# Nanobody substitutions against ribosomal protein bS6

The target is small ribosomal subunit protein bS6.

Target sequence: MRHYEVMVILDPDLEERAVSPLIETFLAVVRNGGGKVEKVDTWGRRRLSYEINKKPEGIYSVIDINATPDVVKELDRQLNLNESVLRTKVLRPETH

Starting nanobody, numbered sequentially along its chain: EVQLVESGGGLVQAGGSLRLSCVASGITLSKGINAWYRQPPGNERDWVATILNGIPYYADSVKGRFTVSRDNAKNTLYLQMNSLEPEDTATYYCWDFKHVIWGQGTLVTVSS

This is the structural model for those sequences.
């Protein structure tokens, strides 16, 4: 088990009431693999430095988890397959 | 018209089994994110299970007892519920993420 921060940038055109269910779906990937979700912090719409898929904004969410590397790989894989996910970044706070 | 219609609910004794169905019309389920949620009497709607890219995921409270599946030819999402407990009593809802729609629900009552 290691601590990870997973930053997710979601499609700003996503309906507001669909944001929480989508995040919950990805949290289920973590929990189903035996990981633990420590914190979810959703920052709302923020302007991007450069457009992603011609969208100047994104919905930022940061997910703090404790999980095995295999669980994090599966989470990242699922995030990258979803068309409403513009970008992901997986960080381990201890390593920079 | 776009609809999700749940069925298969009813009264069952603890330890029993039920299979819920959610038939979609006006939309196609085959590559989407589809989920089951449930709302116990007087409580908030809770997540139960999701199919994401063909892979099932479950809440801890139902893992090992419930199985979610999708029959794309019938445009139908299923929830097989085994080893039912009184705490599983709720109205069960089908959810389609892409179109942001719920079904009207099917009531499951588990008696002790």
């Amino acid at each position: 088990m290691r601590h990870y921060e997973v930053m997710v940038i979601l499609d700003p055109d996503l309906e507001e009431r669909a944001v929480s269910p989508l995040i919950e779906t990805f949290l289920a990937v973590v929990r189903n693999g035996g990981g633990k979700v420590e914190k979810v912090d959703t920052w709302g719409r923020r302007r991007l430095s450069y457009e992603i898929n011609k969208k100047p904004e994104g919905i930022y969410s940061v997910i703090d988890i404790n999980a095995t590397p295999d669980v994090v790989k599966e989470l990242d894989r699922q995030l990258n397959l979803n068309e409403s996910v513009l970008r992901t970044k997986v960080l381990r706070p201890e390593t920079h | 018209e776009v609809q999700l219609v749940e069925s298969g609910g009813g009264l069952v004794q603890a330890g029993g089994s039920l299979r819920l169905s959610c038939v979609a019309s006006g939309i196609t389920l085959s590559k989407g994110i589809n989920a089951w949620y449930r709302q116990p009497p007087g409580n908030e709607r809770d997540w139960v299970a999701t199919i994401l890219n063909g892979i099932p995921y479950y809440a801890d409270s139902v893992k090992g007892r419930f199985t979610v599946s999708r029959d794309n030819a019938k445009n139908t999402l299923y929830l097989q519920m085994n080893s039912l407990e009184p705490e599983d009593t709720a109205t069960y809802y089908c959810w389609d993420f892409k179109h942001v729609i719920w079904g009207q629900g099917t009531l499951v009552t588990v008696s002790s």

All structures here are computed, and every effect on binding is an estimate that no experiment has tested.

## Trial 1: V100W

V100W makes the nanobody less likely to bind, by the model, so the starting design remains the template. The binder's Val100, in CDR3, rests against target Glu15, Arg17 and Ala18. Tryptophan offers far more nonpolar surface but needs room, and this variant cannot be placed reliably enough to show what the ring does.

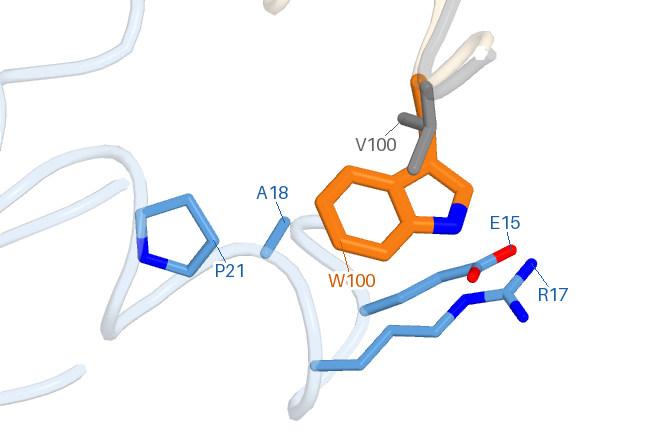
Close-up of V100W near target Glu15, Arg17, Ala18 and Pro21, with the old side chain gray, the new one orange and target residues blue. The close-ups each come from a single predicted structure, whose polar contacts are dashed; the discussion ignores those that don't recur across predictions.

## Trial 2: I55K/F97L

I55K/F97L leaves the modeled likelihood of binding about the same, and neither substitution is kept. In CDR2, Ile55 only grazes target Glu74, Arg77 and Gln78, whereas lysine forms a salt bridge with Glu74 and also sits near the like charge of Arg77. In CDR3, Phe97 covers target Leu14, Ala18, Leu22 and Ser84, while the smaller leucine meets Pro21 and Leu22.

Elsewhere, binder Tyr57 gains a hydrogen bond to target Gln78, and binder Lys63 gains one to the backbone of target Asn32. Binder Trp47 and Val100 lose touch with target Glu24 and Glu15, respectively. Gains and losses may cancel, but the two substitutions cannot be judged separately.

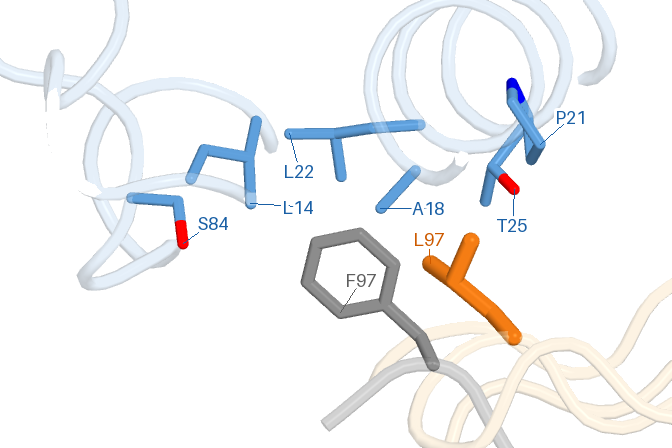
Close-up of F97L with target Leu14, Ala18, Pro21, Leu22, Thr25 and Ser84.

## Trial 3: Y58F

With Y58F, the predicted chance of binding is essentially unchanged, and the template stands. This CDR2 residue hydrogen-bonds to target Asn32 through its own backbone. Phenylalanine preserves that bond, which suggests the tyrosine hydroxyl contributes little.

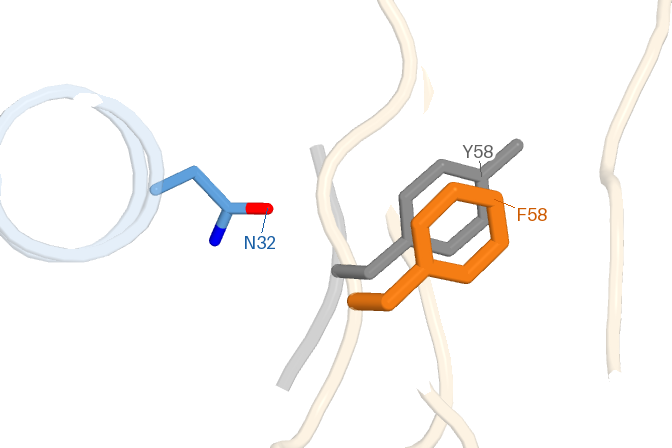
Close-up of Y58F with target Asn32.

## Trial 4: Y57R

The model rates Y57R far less likely to bind, and it is dropped. Binder Tyr57, in CDR2, lies on a helical patch formed by target Ala28, Val29 and Asn32. The arginine variant has no dependable pose. A flexible, charged side chain is plausibly a poor match for this largely nonpolar spot.

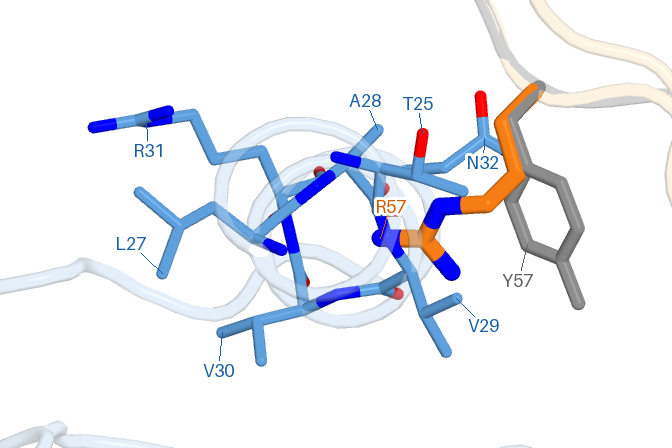
Y57R laid onto the template's pose, near target Ala28, Val29, Arg31 and Asn32.

## Trial 5: L52F/N53S

L52F/N53S lowers the modeled likelihood of binding and is not kept. In the template's CDR2, Leu52 nestles against target Thr25, Phe26 and Gln78, while Asn53 hydrogen-bonds to Gln78 and touches Leu81. The variant's placement is uncertain. Phenylalanine may be too bulky or serine too short to reach Gln78, and either or both could be responsible.

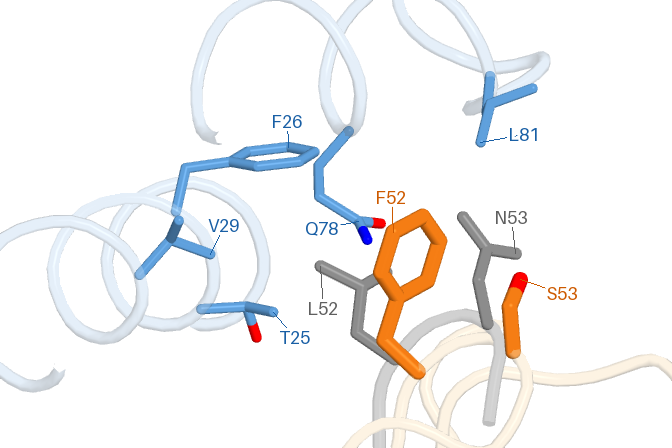
L52F/N53S laid onto the template's pose, near target Thr25, Phe26, Gln78 and Leu81.

## Trial 6: N34L

N34L is about as likely to bind as the template, by the model, and is left out. Neither asparagine nor leucine at this CDR1 position makes steady contact with the target, so the added hydrophobicity has no evident partner. Binder Trp47 loses its contact with target Glu24 at no apparent cost.

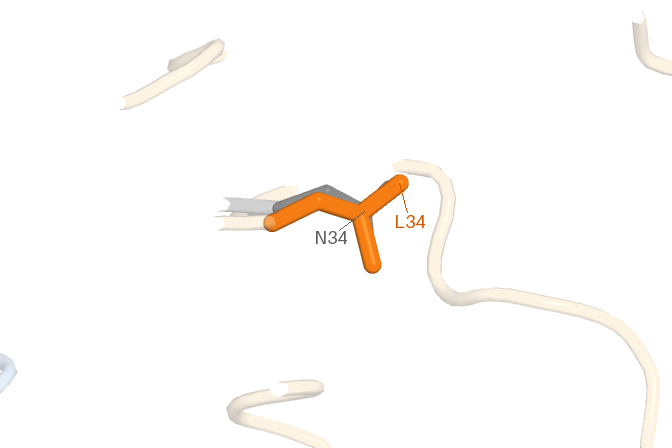
Close-up of N34L, with no target residue near enough to be drawn.

## Trial 7: Y57L

Y57L is more likely to bind, by the model, and becomes the template. The binder's leucine touches the same target residues as the tyrosine did: Ala28, Val29 and Asn32. The partners alone therefore do not explain the gain. A compact aliphatic side chain may simply fit the small alanine and valine side chains more snugly.

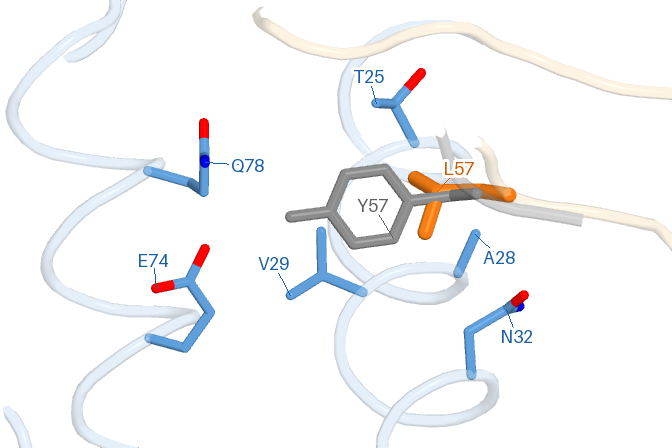
Close-up of Y57L with target Thr25, Ala28, Val29, Asn32, Glu74 and Gln78.

## Trial 8: T50H/N53S

Binding becomes much less likely in the model with T50H/N53S, so the template is retained. In its CDR2, Thr50 just brushes target Thr25, and Asn53 hydrogen-bonds to target Gln78. No reliable complex emerges for the variant. Histidine could crowd the helix and serine could forfeit the bond, but this pair does not distinguish the two.

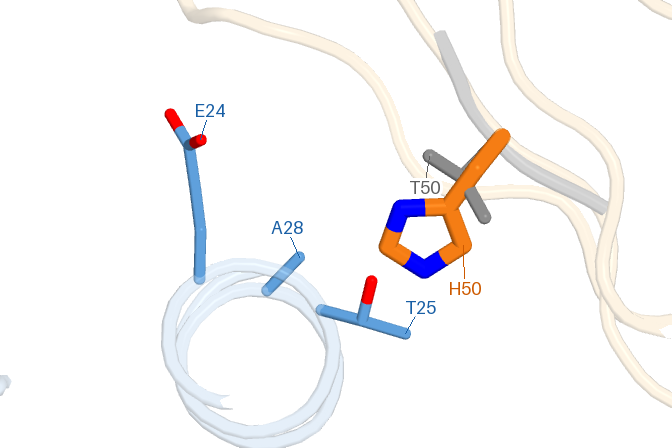
T50H laid onto the template's pose, near target Glu24, Thr25 and Ala28.

## Trial 9: V100Y

V100Y reduces the predicted chance of binding and is discarded. The template's Val100 contacts target Glu15 and Ala18, and tyrosine keeps both while extending to the loop residue Leu14. Meanwhile, Tyr37 in the binder's framework loses its hydrogen bond to target Glu24. Reaching more of the target evidently need not help, though the cause of the decline is unclear.

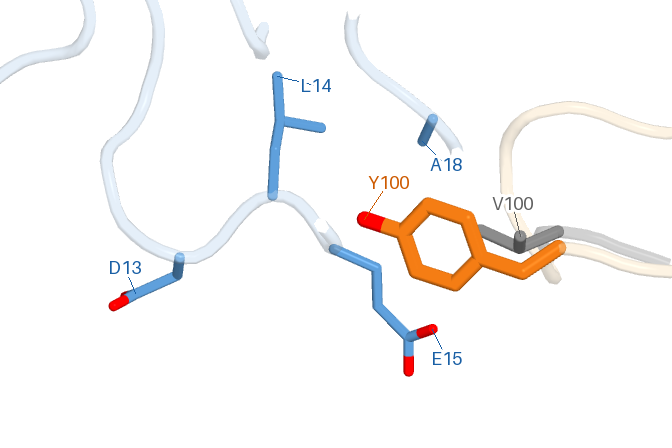
Close-up of V100Y with target Asp13, Leu14, Glu15 and Ala18.

## Trial 10: T50V

By the model, T50V is far less likely to bind, and Thr50 stays. Valine is nearly the same size as threonine, with a methyl in place of the hydroxyl, yet the variant finds no convincing pose. The slight contact between binder Thr50 and target Thr25 does not explain this. The hydroxyl may help shape the binder locally.

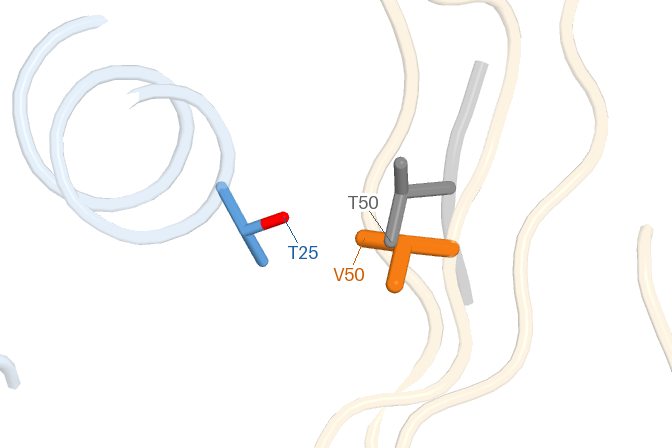
Close-up of T50V with target Thr25.

## Trial 11: V100W

On the Leu57 template, V100W raises the modeled likelihood of binding and is carried forward. Where valine met target Glu15 and Ala18, tryptophan lies along the helix on Arg17, Ala18 and Pro21. A broad ring can suit both proline and the aliphatic stem of arginine. The gain comes even though binder Tyr37 loses its bond to target Glu24 and binder Phe97 leaves target Leu14.

This variant differs from that of trial 1 only at binder position 57, so the predicted value of Trp100 depends on the rest of the interface.

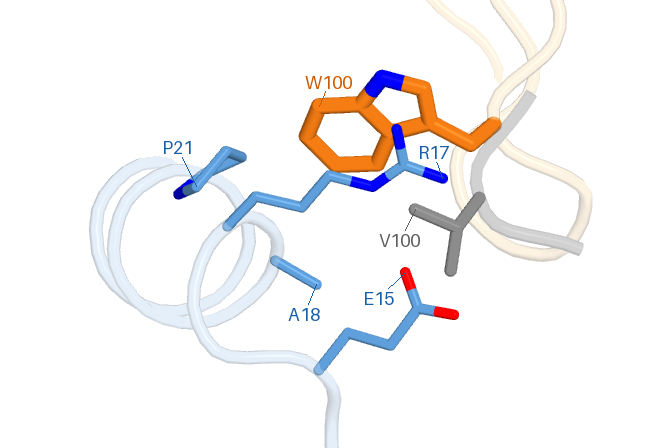
Close-up of V100W with target Glu15, Arg17, Ala18 and Pro21.

## Trial 12: F97V/W100Q

F97V/W100Q is much less likely to bind in the model and is set aside. In the template, Phe97 covers target Ala18, Pro21 and Leu22, and Trp100 covers target Arg17, Ala18 and Pro21. The variant cannot be positioned with confidence. Removing both CDR3 rings probably leaves this stretch of helix poorly covered, though each substitution's share is unknown.

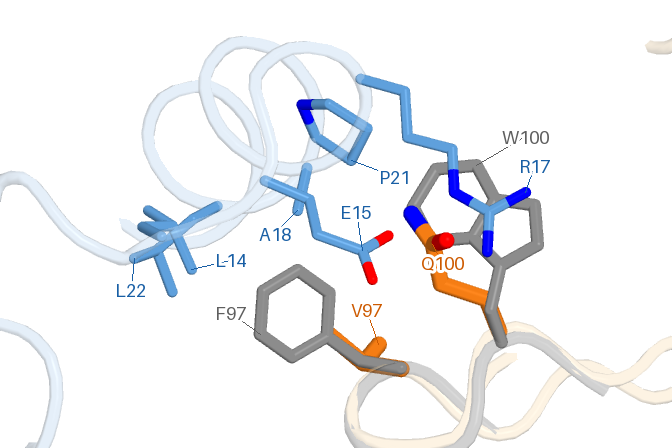
F97V/W100Q laid onto the template's pose, near target Leu14, Arg17, Ala18, Pro21 and Leu22.

## Trial 13: P56L

The predicted chance of binding falls sharply with P56L, which is not adopted. Proline and leucine at this CDR2 position both only skim target Asn32. Nearby, binder Ile55 gains contact with target Glu74, while binder Leu52 loses target Thr25. These shifts suggest that proline's rigid backbone helps hold the loop in register.

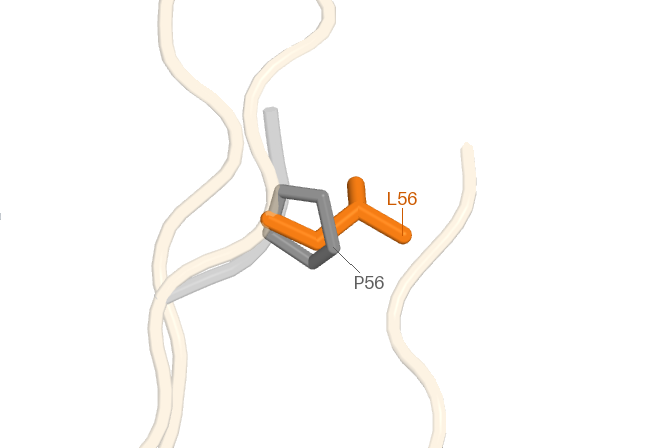
Close-up of P56L, with no target residue near enough to be drawn.

## Trial 14: L52M/W100V

L52M/W100V makes binding far less likely by the model, leaving the template as it is. The pair replaces Leu52, seated on target Thr25, Phe26 and Gln78, and Trp100, seated on target Arg17, Ala18 and Pro21. The resulting pose is unreliable. Because this is the trial 7 design with only L52M added, methionine appears harmful in itself, perhaps because it lacks leucine's branched shape.

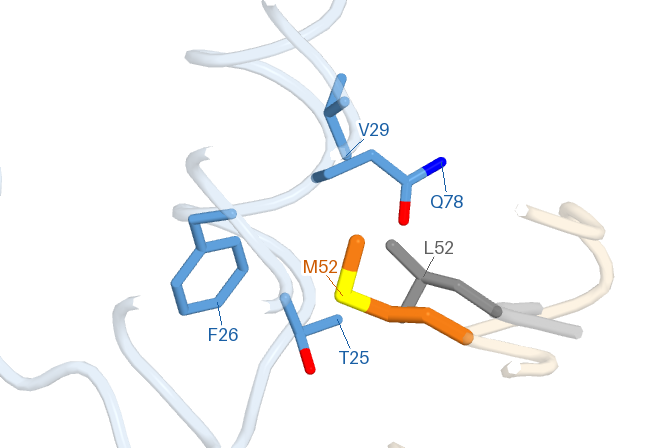
Close-up of L52M with target Thr25, Phe26, Val29 and Gln78.

## Trial 15: I55K/W100F

The model finds I55K/W100F more likely to bind, and both substitutions enter the template. Binder Ile55 sits at the margin of target Glu74, Arg77 and Gln78, whereas lysine lies against Glu74 and Gln78 and forms a salt bridge with Glu74. Binder Phe100 retains tryptophan's contacts with target Arg17, Ala18 and Pro21 using a smaller ring.

The charge pairing is an attractive explanation, but it also appeared in trial 2 without a net gain, and neither substitution is tested alone.

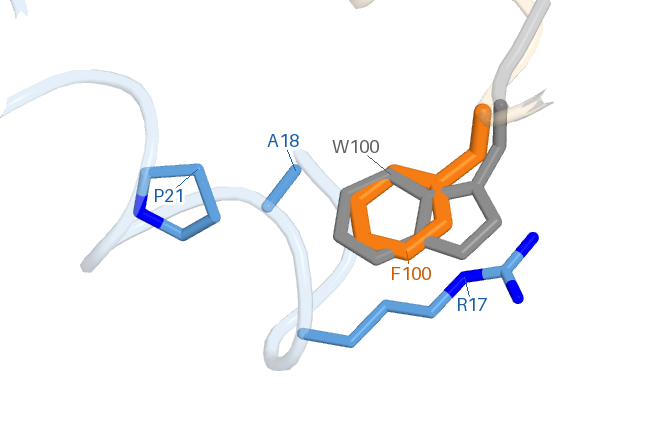
Close-up of W100F with target Arg17, Ala18 and Pro21.

## Trial 16: L57T

With L57T, the nanobody is far less likely to bind in the model, so leucine is kept. Binder Leu57 covers target Ala28, Val29 and Asn32, while the threonine variant has no trustworthy placement. Shorter and more polar, threonine probably covers this patch poorly.

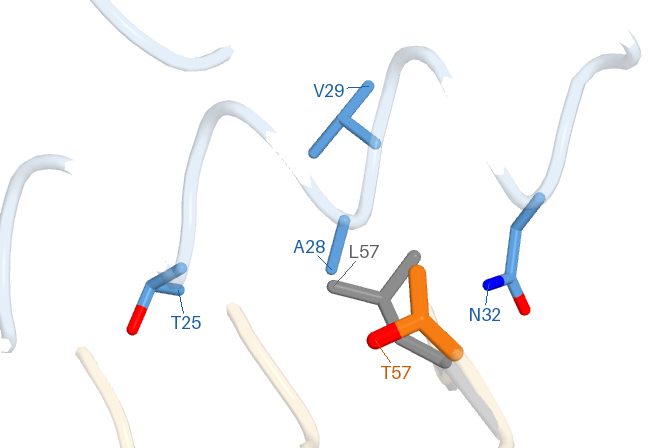
L57T laid onto the template's pose, near target Thr25, Ala28, Val29 and Asn32.

## Trial 17: T50H

T50H alone greatly lowers the modeled likelihood of binding and is rejected. Binder Thr50 has only glancing contact with target Thr25, yet with histidine the model cannot settle on a complex. This substitution could thus have been enough to cause the drop in trial 8. Since valine also fares badly, bulk alone is an insufficient explanation, and the position may need both threonine's size and its hydroxyl.

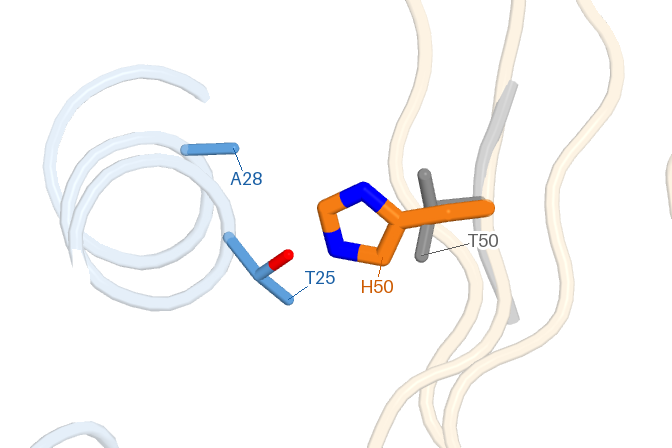
T50H laid onto the template's pose, near target Thr25 and Ala28.

## Trial 18: L57V

L57V leaves the design much less likely to bind, by the model, and is not retained. Valine still touches target Ala28, Val29 and Asn32, but CDR3 shifts: binder Phe97 picks up target Leu14, and binder Phe100 loses target Pro21. The shorter side chain may change how the whole nanobody sits on the helix.

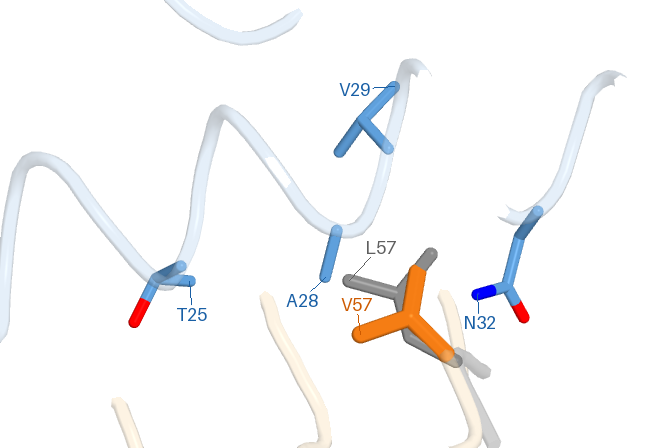
Close-up of L57V with target Thr25, Ala28, Val29 and Asn32.

## Trial 19: L57F

For L57F, the model makes binding far less likely, and the template is unchanged. Leucine's packing against target Ala28, Val29 and Asn32 gives way to a poorly defined pose. Hydrophobicity is apparently insufficient without the right shape. Tyrosine did support a pose here in the starting design, so a ring's fit may depend on its hydroxyl or on the other substitutions.

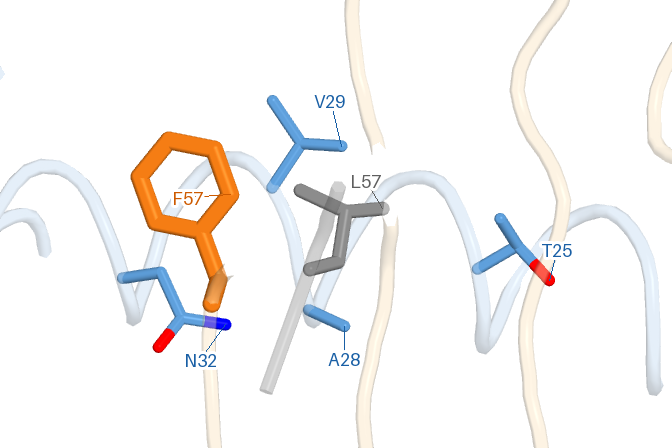
Close-up of L57F with target Thr25, Ala28, Val29 and Asn32.

## The final design and what bS6 asks of a binder

The best design comes from trial 15 and carries I55K/Y57L/V100F relative to the start. By the model it is far more likely to bind than the starting nanobody, although confidence in its interface is only moderate.

Final sequence: EVQLVESGGGLVQAGGSLRLSCVASGITLSKGINAWYRQPPGNERDWVATILNGKPLYADSVKGRFTVSRDNAKNTLYLQMNSLEPEDTATYYCWDFKHFIWGQGTLVTVSS

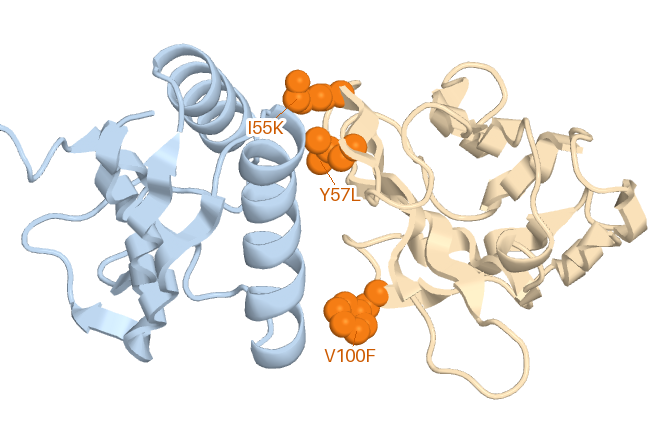
The final complex, with the target pale blue, the binder pale orange and the side chains that differ from the start as orange spheres.

The predictions favor close nonpolar packing along the target's helical surface from Arg17 to Asn32. At one end, they favor aromatic rings in CDR3, with binder Phe97 and Phe100 together covering target Arg17, Ala18, Pro21 and Leu22. Tryptophan can also serve at position 100 when Leu57 is present, whereas tyrosine does worse than valine. Further along, they favor binder Leu52 against target Thr25, Phe26 and Gln78, and binder Leu57 against target Ala28, Val29 and Asn32. Binder Ile33 and Trp47 add packing on target Thr25 and Ala28, respectively.

Polar contacts border this surface. Binder Asn53 hydrogen-bonds to target Gln78 and touches Leu81, the backbone of binder Tyr58 bonds to target Asn32, and binder Lys55 pairs with target Glu74. The separate value of the Asn53 and Lys55 side chains remains unresolved.

The predictions argue against shorter, charged or aromatic replacements for the binder's Leu57, against methionine at position 52, and against removing both CDR3 rings at once. They also favor keeping the binder's Thr50 and Pro56, which hardly touch the target but tolerate none of the replacements tried.